The starting design is a 71-residue helical minibinder that lays its first helix across a largely helical face of its target, a DUF4157 domain-containing protein from Hymenobacter.

Starting design: DPKRDYQEIKDLRKHLIAEVAVAMEQGDYDEEVEKFVKKQFDRLIKLMKKAGMSTKGLTFENFIKAMKEAQ

Target: MTDAPLRTWVHSPLARIARLVLGGNARVAMVIGGTVHLSGASRAEFLADPEWVAHERVHLRQYREQGLLPFLYRYLAESARVGYYNNKYEVEAREEARRVVLAQRAGGGPTQP

This is the structural model for those sequences.
Amino acid sequence: MTDAPLRTWVHSPLARIARLVLGGNARVAMVIGGTVHLSGASRAEFLADPEWVAHERVHLRQYREQGLLPFLYRYLAESARVGYYNNKYEVEAREEARRVVLAQRAGGGPTQP
Amino acid sequence: DPKRDYQEIKDLRKHLIAEVAVAMEQGDYDEEVEKFVKKQFDRLIKLMKKAGMSTKGLTFENFIKAMKEAQ
């Protein structure tokens, strides 16, 4: 398993705007380029959630492979055309997050609600 | 499906913020980008209203003002 260190920006003002859109109570992790922006969650809290981390690592790769603005434009255009559930970038991230969780459960590590 | 709509709202707002932030940082936020962003913002508002969520005070002007102040 390749676990390159994640670059995080804790108390990100951009992630805070995302929180405020939903009323300010949600924890936010959002990838912009090569950095995971956080608001309402510490780095340790984010890293302790393997499904969340796996999801965001897919977006980090999508940014890296396609470039910042090209990926964002394609993501938003795809979402507008086919909706969230069929957006291929989110399908990929969701499926990878599920695979990581299933592998972790199969590996026998302790998990708690 | 309300659960799918809520997930779309969560992801759309993140990527919309990322688009504006990157475009402003790179000096690429022009009229064409703003037009595209406005269209996606209006879609976000429509989804939020459909899901029964408050959009009070969440106007495009206020959103862009917040984005500029966060730079």
């Amino acid at each position: 398993m390749t676990d390159a260190p994640l670059r995080t920006w804790v108390h990100s003002p951009l992630a805070r705007i995302a929180r405020l859109v939903l009323g300010g109570n949600a924890r936010v992790a959002m990838v912009i380029g090569g950095t995971v922006h956080l608001s309402g969650a510490s780095r340790a809290e984010f890293l302790a959630d393997p499904e969340w981390v796996a999801h965001e690592r897919v977006h980090l790769r999508q940014y890296r492979e396609q470039g910042l603005l090209p990926f964002l434009y394609r993501y938003l255009a795809e979402s507008a055309r086919v909706g969230y559930y069929n957006n291929k970038y989110e399908v990929e991230a969701r499926e990878e997050a599920r695979r990581v969780v299933l592998a972790q459960r199969a590996g026998g590590g302790p998990t708690q609600p | 499906d309300p659960k799918r709509d809520y997930q779309e709202i969560k992801d759309l707002r993140k990527h919309l913020i990322a688009e504006v932030a990157v475009a402003m940082e790179q000096g690429d936020y022009d009229e064409e980008v703003e037009k595209f962003v406005k269209k996606q913002f209006d879609r976000l508002i429509k989804l939020m209203k459909k899901a029964g969520m408050s959009t009070k005070g969440l106007t495009f002007e206020n959103f862009i003002k917040a984005m500029k102040e966060a730079q």

All structures and binding outcomes here come from computer prediction, not measurement.

The binder's first helix begins beside target Y84, then runs between hydrophobic patches formed by target L14, I17, V21 and L22 on one side and L69, L72 and L76 on the other. Its second and third helices cover the edges. Each variant makes substitutions in the best binder so far, called the template.

What happens with A23K, R43L and L58D? Binder A23 grazes target L69, R43 hydrogen-bonds to target S79, and L58 rests on target V21.

Prediction: Predicted affinity is far lower, with no reliable placement of the binder. Losing the hydrogen bonds or putting a charge against valine could be responsible.

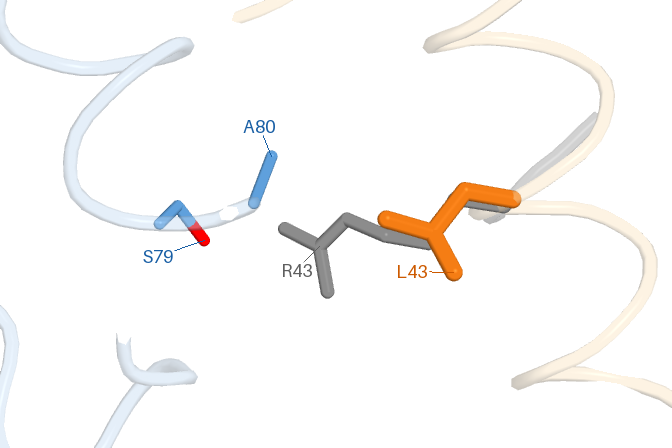
R43L, overlaid on the earlier design's pose, is shown near target S79 and A80, with the old side chain gray, the new one orange and target residues blue. Dashes in these pictures mark polar contacts in a single prediction; the text goes by what most predictions agree on, which may be fewer bonds.

Binder V22 nestles among target L68, L69 and L72. How does V22Y fare?

Prediction: It comes out far behind, without a dependable binding arrangement. The leucine cluster probably has room for valine but not for a large ring with a polar tip.

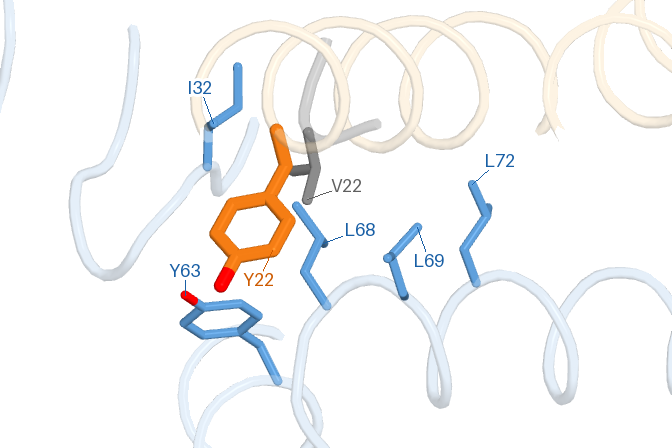
V22Y is shown with target L68, L69 and L72.

Binder Q7, E8 and D11 all touch target Y84, and D11 hydrogen-bonds to it while lying near the like-charged target E90. What do Q7L, E8H and D11L do?

Prediction: They are predicted to weaken binding greatly, leaving the complex uncertain. Any relief of charge repulsion seems outweighed by disturbing the polar contacts around target Y84.

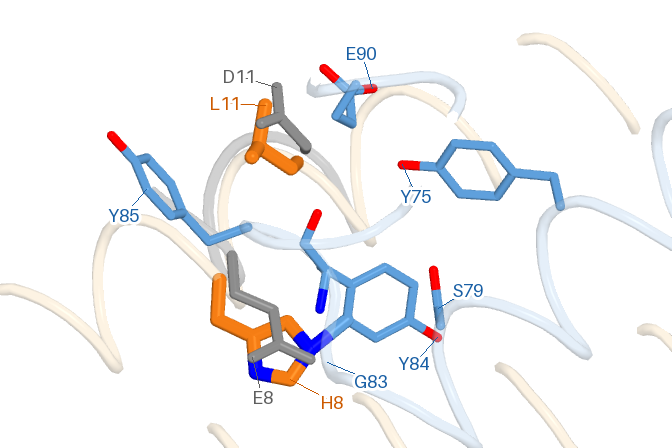
D11L and E8H appear near target Y84, Y85 and E90.

What about I9W, A18I and Q71V? Binder A18 sits against target I32 and L72, while I9 and Q71 only brush target L22 and L14, respectively.

Prediction: The variant scores far below the template and finds no convincing position. Crowding at binder position 18 is plausible, though the substitutions cannot be separated.

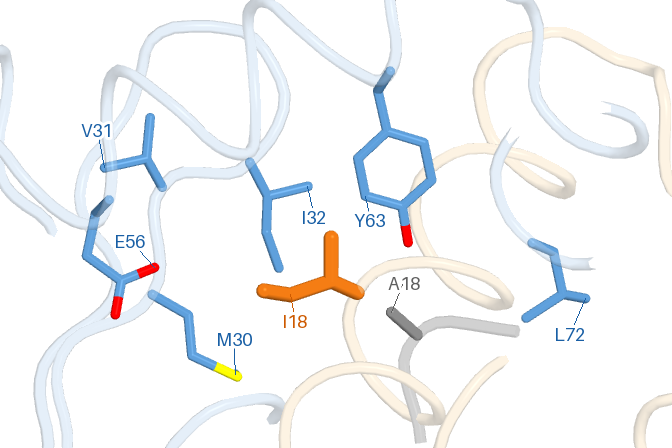
A18I is drawn among target M30, I32 and L72.

Binder R13 lies across target A18, V21 and L22, hydrogen-bonding to that alanine's backbone. R4 touches target Y85, and L58 target V21. What follows from R4H, R13Y and L58V?

Prediction: Predicted binding is sharply reduced, and the contacts become unreadable. A rigid ring may fit poorly where arginine could bend, but the other changes may contribute.

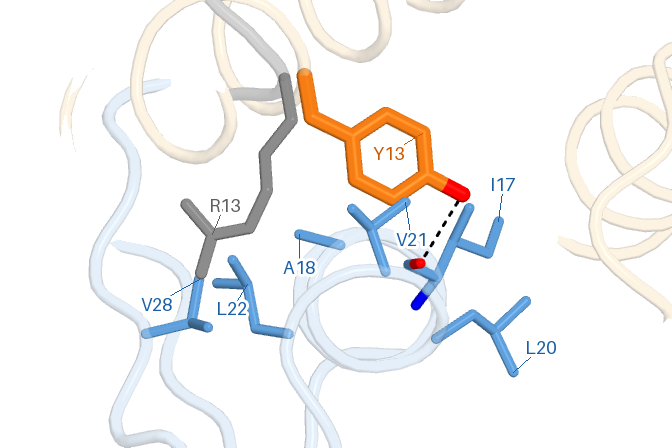
R13Y is shown beside target A18, V21 and L22.

And if that same arginine, lying over target A18, V21 and L22, is changed alone, as R13L?

Prediction: Predicted affinity is higher, and this becomes the template. Leucine loses the hydrogen bond but keeps those neighbors. Binder Y6 and K10 now reach target L22, while binder A18 leaves target I32. This nonpolar patch probably prefers a compact hydrocarbon to a charge.

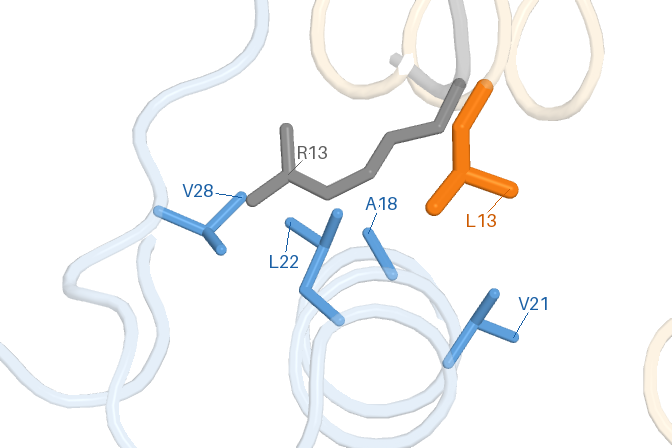
R13L faces target A18, V21, L22 and V28.

How do Q7H, I17N and R43L compare with the template? Binder Q7 touches target Y84, binder I17 fits among target L14, I17, A18 and M30, and R43 meets target S79 and A80.

Prediction: They fall far behind, with no trustworthy complex. Burying a polar amide in the hydrophobic center is a likely cause, though it is not tested alone.

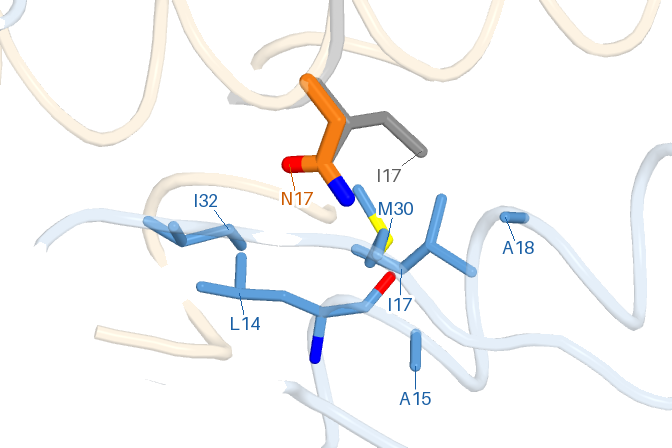
I17N, overlaid on the earlier design's pose, appears with target L14, I17, A18 and M30.

Binder L58 leans from a loop onto target V21. What does L58R do?

Prediction: Predicted binding is essentially unchanged, so leucine stays. Arginine keeps the valine contact and hydrogen-bonds to the backbone of target L20, while binder Q40 bonds to target Y84. Its long hydrocarbon stem may stand in for leucine.

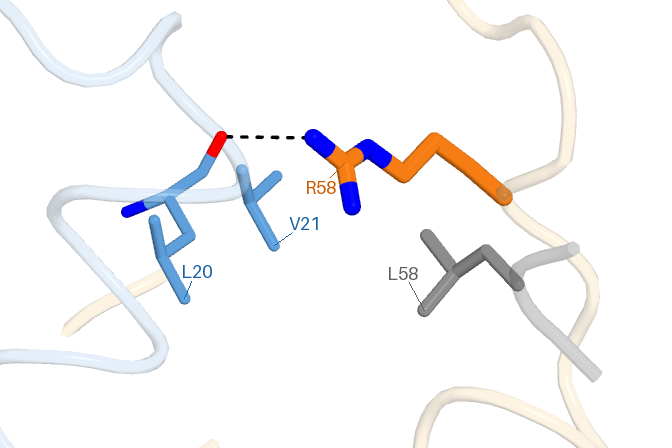
L58R is shown with target L20 and V21.

Binder A70, on the third helix, touches target P13 and L14. What comes of A70L?

Prediction: It scores about level with the template and is not kept. Leucine reaches target I17 as binder A66 loses it, and binder A18 regains target I32. The packing may simply be redistributed.

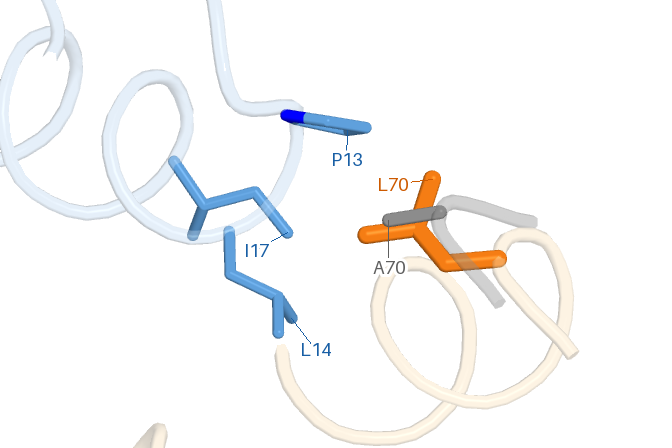
A70L appears beside target P13, L14 and I17.

What is the effect of E8I, A18F and E19M? Binder E8 contacts target Y84, binder A18 and E19 contact target L72, and E19 also meets target L76.

Prediction: Predicted affinity is lower. Yet F18 adds target V31, I32, Y63 and L68, M19 adds target Y73, and I8 keeps target Y84. The contacts alone do not explain the loss, although the ring may strain a tight site.

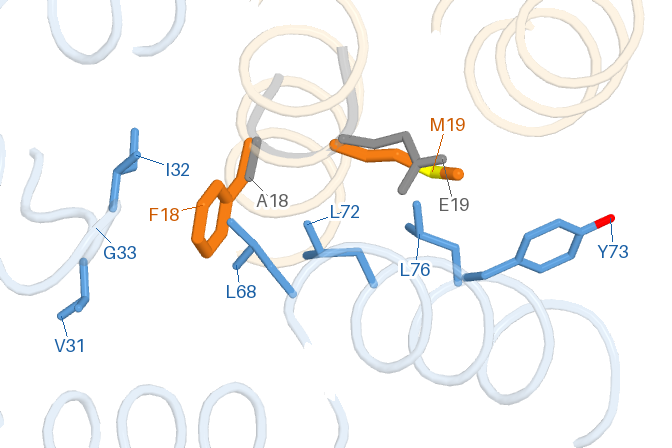
A18F and E19M are drawn with target I32, L72, Y73 and L76.

In the template, binder F63 just skims target I17. How does F63Y fare?

Prediction: It comes out behind. Tyrosine makes no lasting target contact, and its hydroxyl may disturb the binder's own packing.

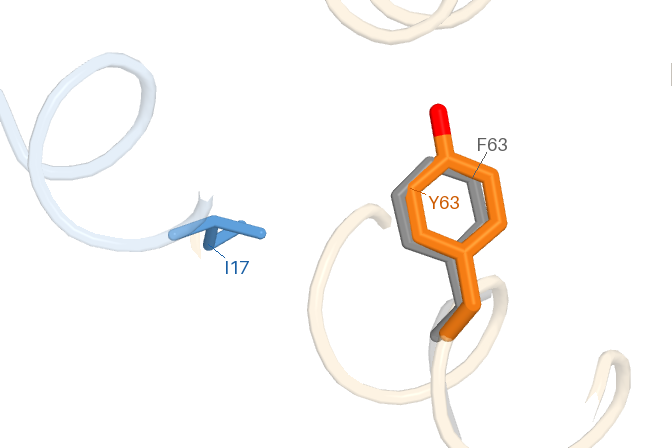
F63Y is shown with target I17.

Nearby, binder M67 rests against target L14. What does M67V do?

Prediction: It is predicted to strengthen binding and joins R13L in the template. Valine contacts target I17 instead, and binder A18 meets target I32 again. The shorter side chain may let the binder settle more snugly.

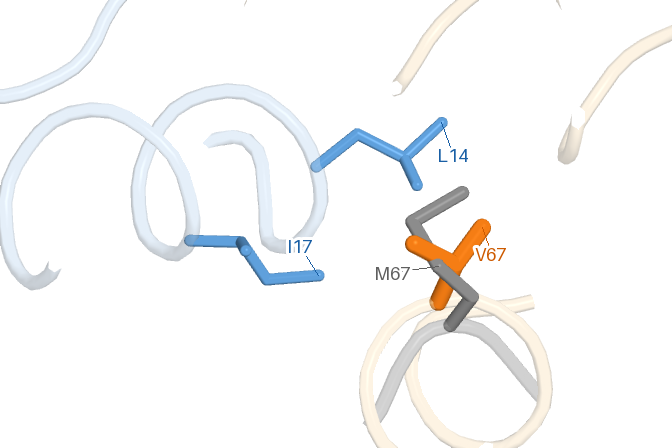
M67V appears near target L14 and I17.

Binder E19 lies on target L72 and L76. What happens with E19N?

Prediction: Predicted binding is reduced, although asparagine keeps both leucines and adds target Y73. Its short side chain probably holds a polar group too near this hydrophobic surface.

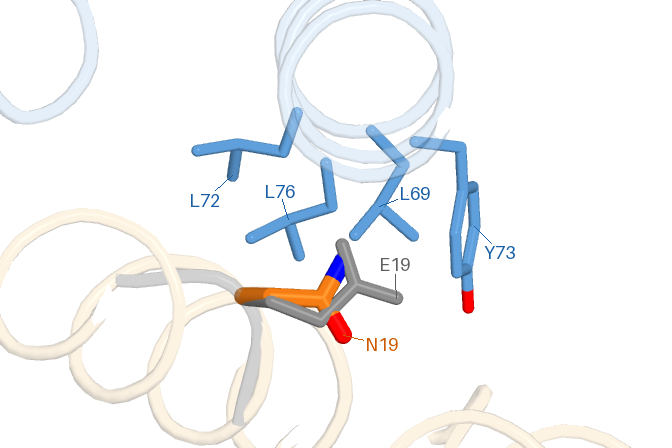
E19N faces target L72, Y73 and L76.

What if binder E8, which touches target Y84, reverses its charge through E8R?

Prediction: The variant scores below the template. Arginine touches the same tyrosine, so the contacts offer no explanation.

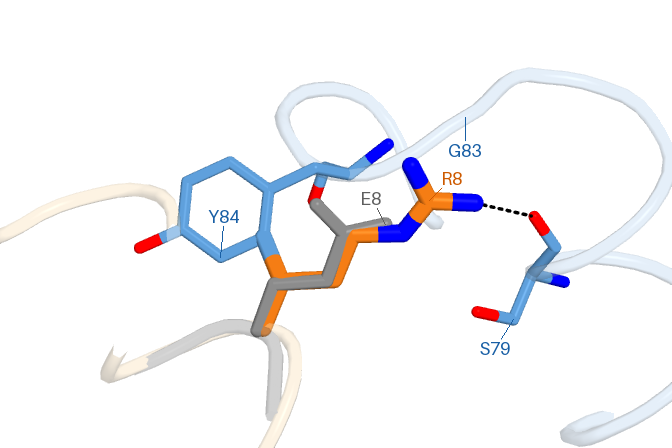
E8R is drawn with target S79, G83 and Y84.

How do H15F, E19A and A70I fare together? Binder H15 meets target L72, Y75 and L76, E19 shares those leucines, and A70 touches target P13 and L14.

Prediction: Predicted affinity is about the same, and the template stands. F15 adds target H59 and F71, while A19 loses target L76. I70 gains target I17 as binder A66 and V67 release it. Gains and losses may cancel.

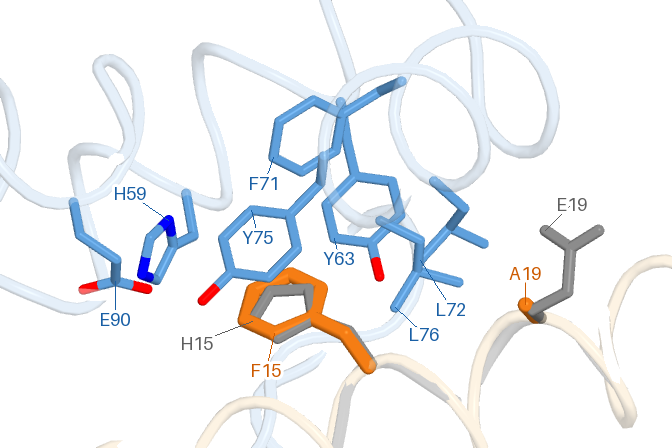
H15F and E19A appear with target H59, F71, L72, Y75 and L76.

Binder L13 covers target A18, V21 and L22. What does L13F bring?

Prediction: Predicted affinity is much lower. The ring trades target L22 for target I17. Binder Y6 gains a hydrogen bond to the backbone of target L22, but binder H15, M53 and V67 lose packing. Phenylalanine's shape seems to unsettle the wider interface.

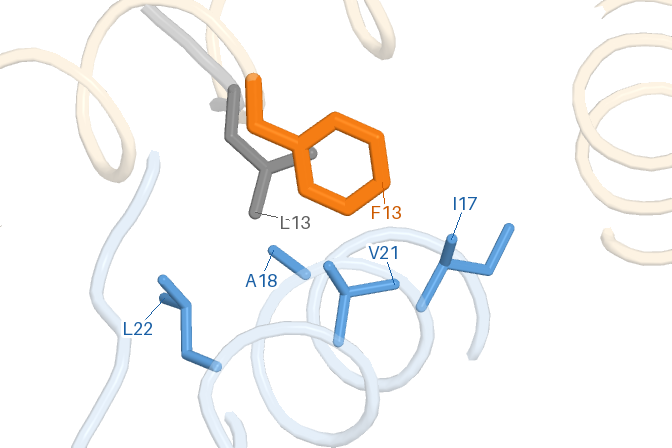
L13F is shown against target I17, A18, V21 and L22.

What results from E19L, D28K and V33A? Binder E19 lies on target L72 and L76, D28 touches target L69, and V33 has no regular target partner.

Prediction: The variant comes out ahead in the prediction, and all three substitutions enter the template. L19 adds target Y73, which A33 also grazes. K28 keeps target L69, and binder H15 gains a hydrogen bond to target Y75. Replacing a charge with leucine on a hydrophobic patch is a plausible reason, but its share is not isolated.

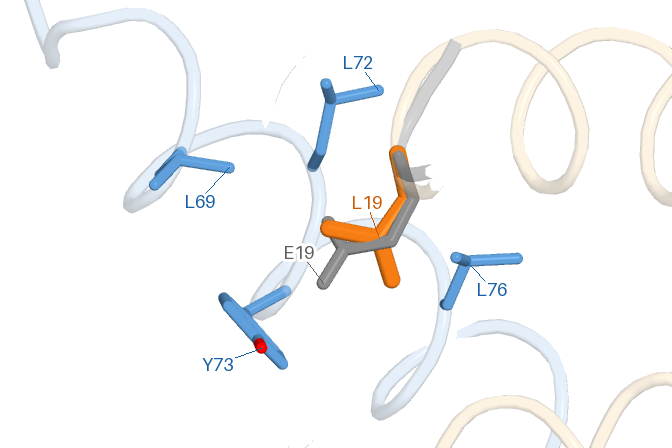
E19L is drawn with target L69, L72, Y73 and L76.

With binder L19 spanning target L72, Y73 and L76, what does L19Y do?

Prediction: Predicted binding is about unchanged, so leucine remains. Tyrosine and binder A23 reach target L69 as binder Q26 leaves it, and binder L16 meets target L76. The site appears to accommodate a ring without rewarding it.

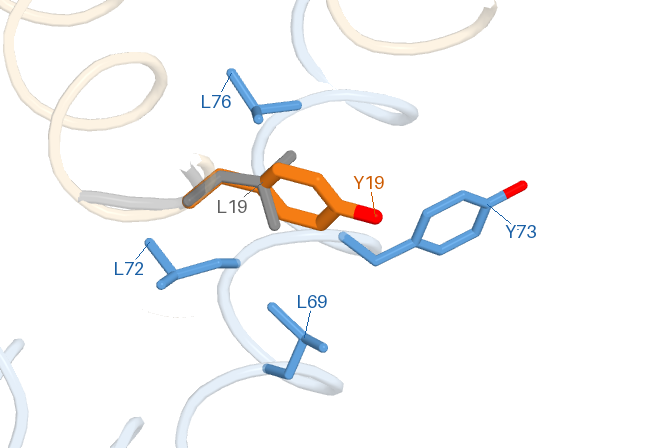
L19Y faces target L69, L72, Y73 and L76.

What about L13W, A18L and L19I? Binder L13 covers target A18, V21 and L22, binder A18 meets target I32 and L72, and L19 spans target L72, Y73 and L76.

Prediction: Together they are predicted to weaken binding. W13 retains only target V21, L18 adds target M30, and I19 keeps leucine's partners. Binder D11 gains a hydrogen bond to target Y84 and K14 a salt bridge to target E56, but H15 loses its bond to target Y75. Poorer packing at binder position 13 may outweigh the gains.

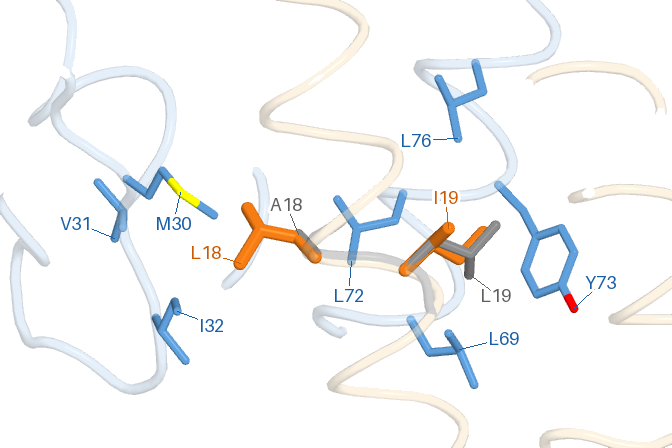
L19I and A18L appear with target M30, I32, L72, Y73 and L76.

The best design overall carries R13L, E19L, D28K, V33A and M67V. It scores far above the start in the prediction, with a confidently modelled interface.

Final design: DPKRDYQEIKDLLKHLIALVAVAMEQGKYDEEAEKFVKKQFDRLIKLMKKAGMSTKGLTFENFIKAVKEAQ

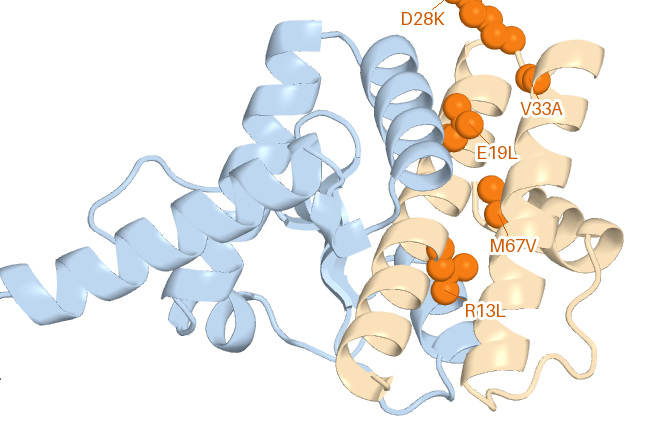
The whole final complex shows the target in pale blue and the binder in pale orange, with side chains that differ from the start as orange spheres.

Against this target, the predictions favor a binder helix with closely fitting aliphatic side chains. On the binder, that means leucine at 13 against target V21 and L22, isoleucine at 17 against target L14 and M30, and valine at 22 among the target's leucines. Binder position 19 takes leucine or tyrosine over target L72, Y73 and L76, and valine is preferred to methionine at 67. Alanine looks safest at 18, although larger residues there are tested only alongside other changes.

Around this center, the favored design keeps polar contacts: binder E8 and D11 beside target Y84, H15 bonded to target Y75, and R43 bonded to target S79. Binder positions 58 and 70 tolerate some change without benefit. The predictions disfavor aromatic rings at 13 and 22, tyrosine at 63, arginine at 8, and asparagine at 19 and probably 17. Fit appears to matter more than how much of the target a side chain reaches.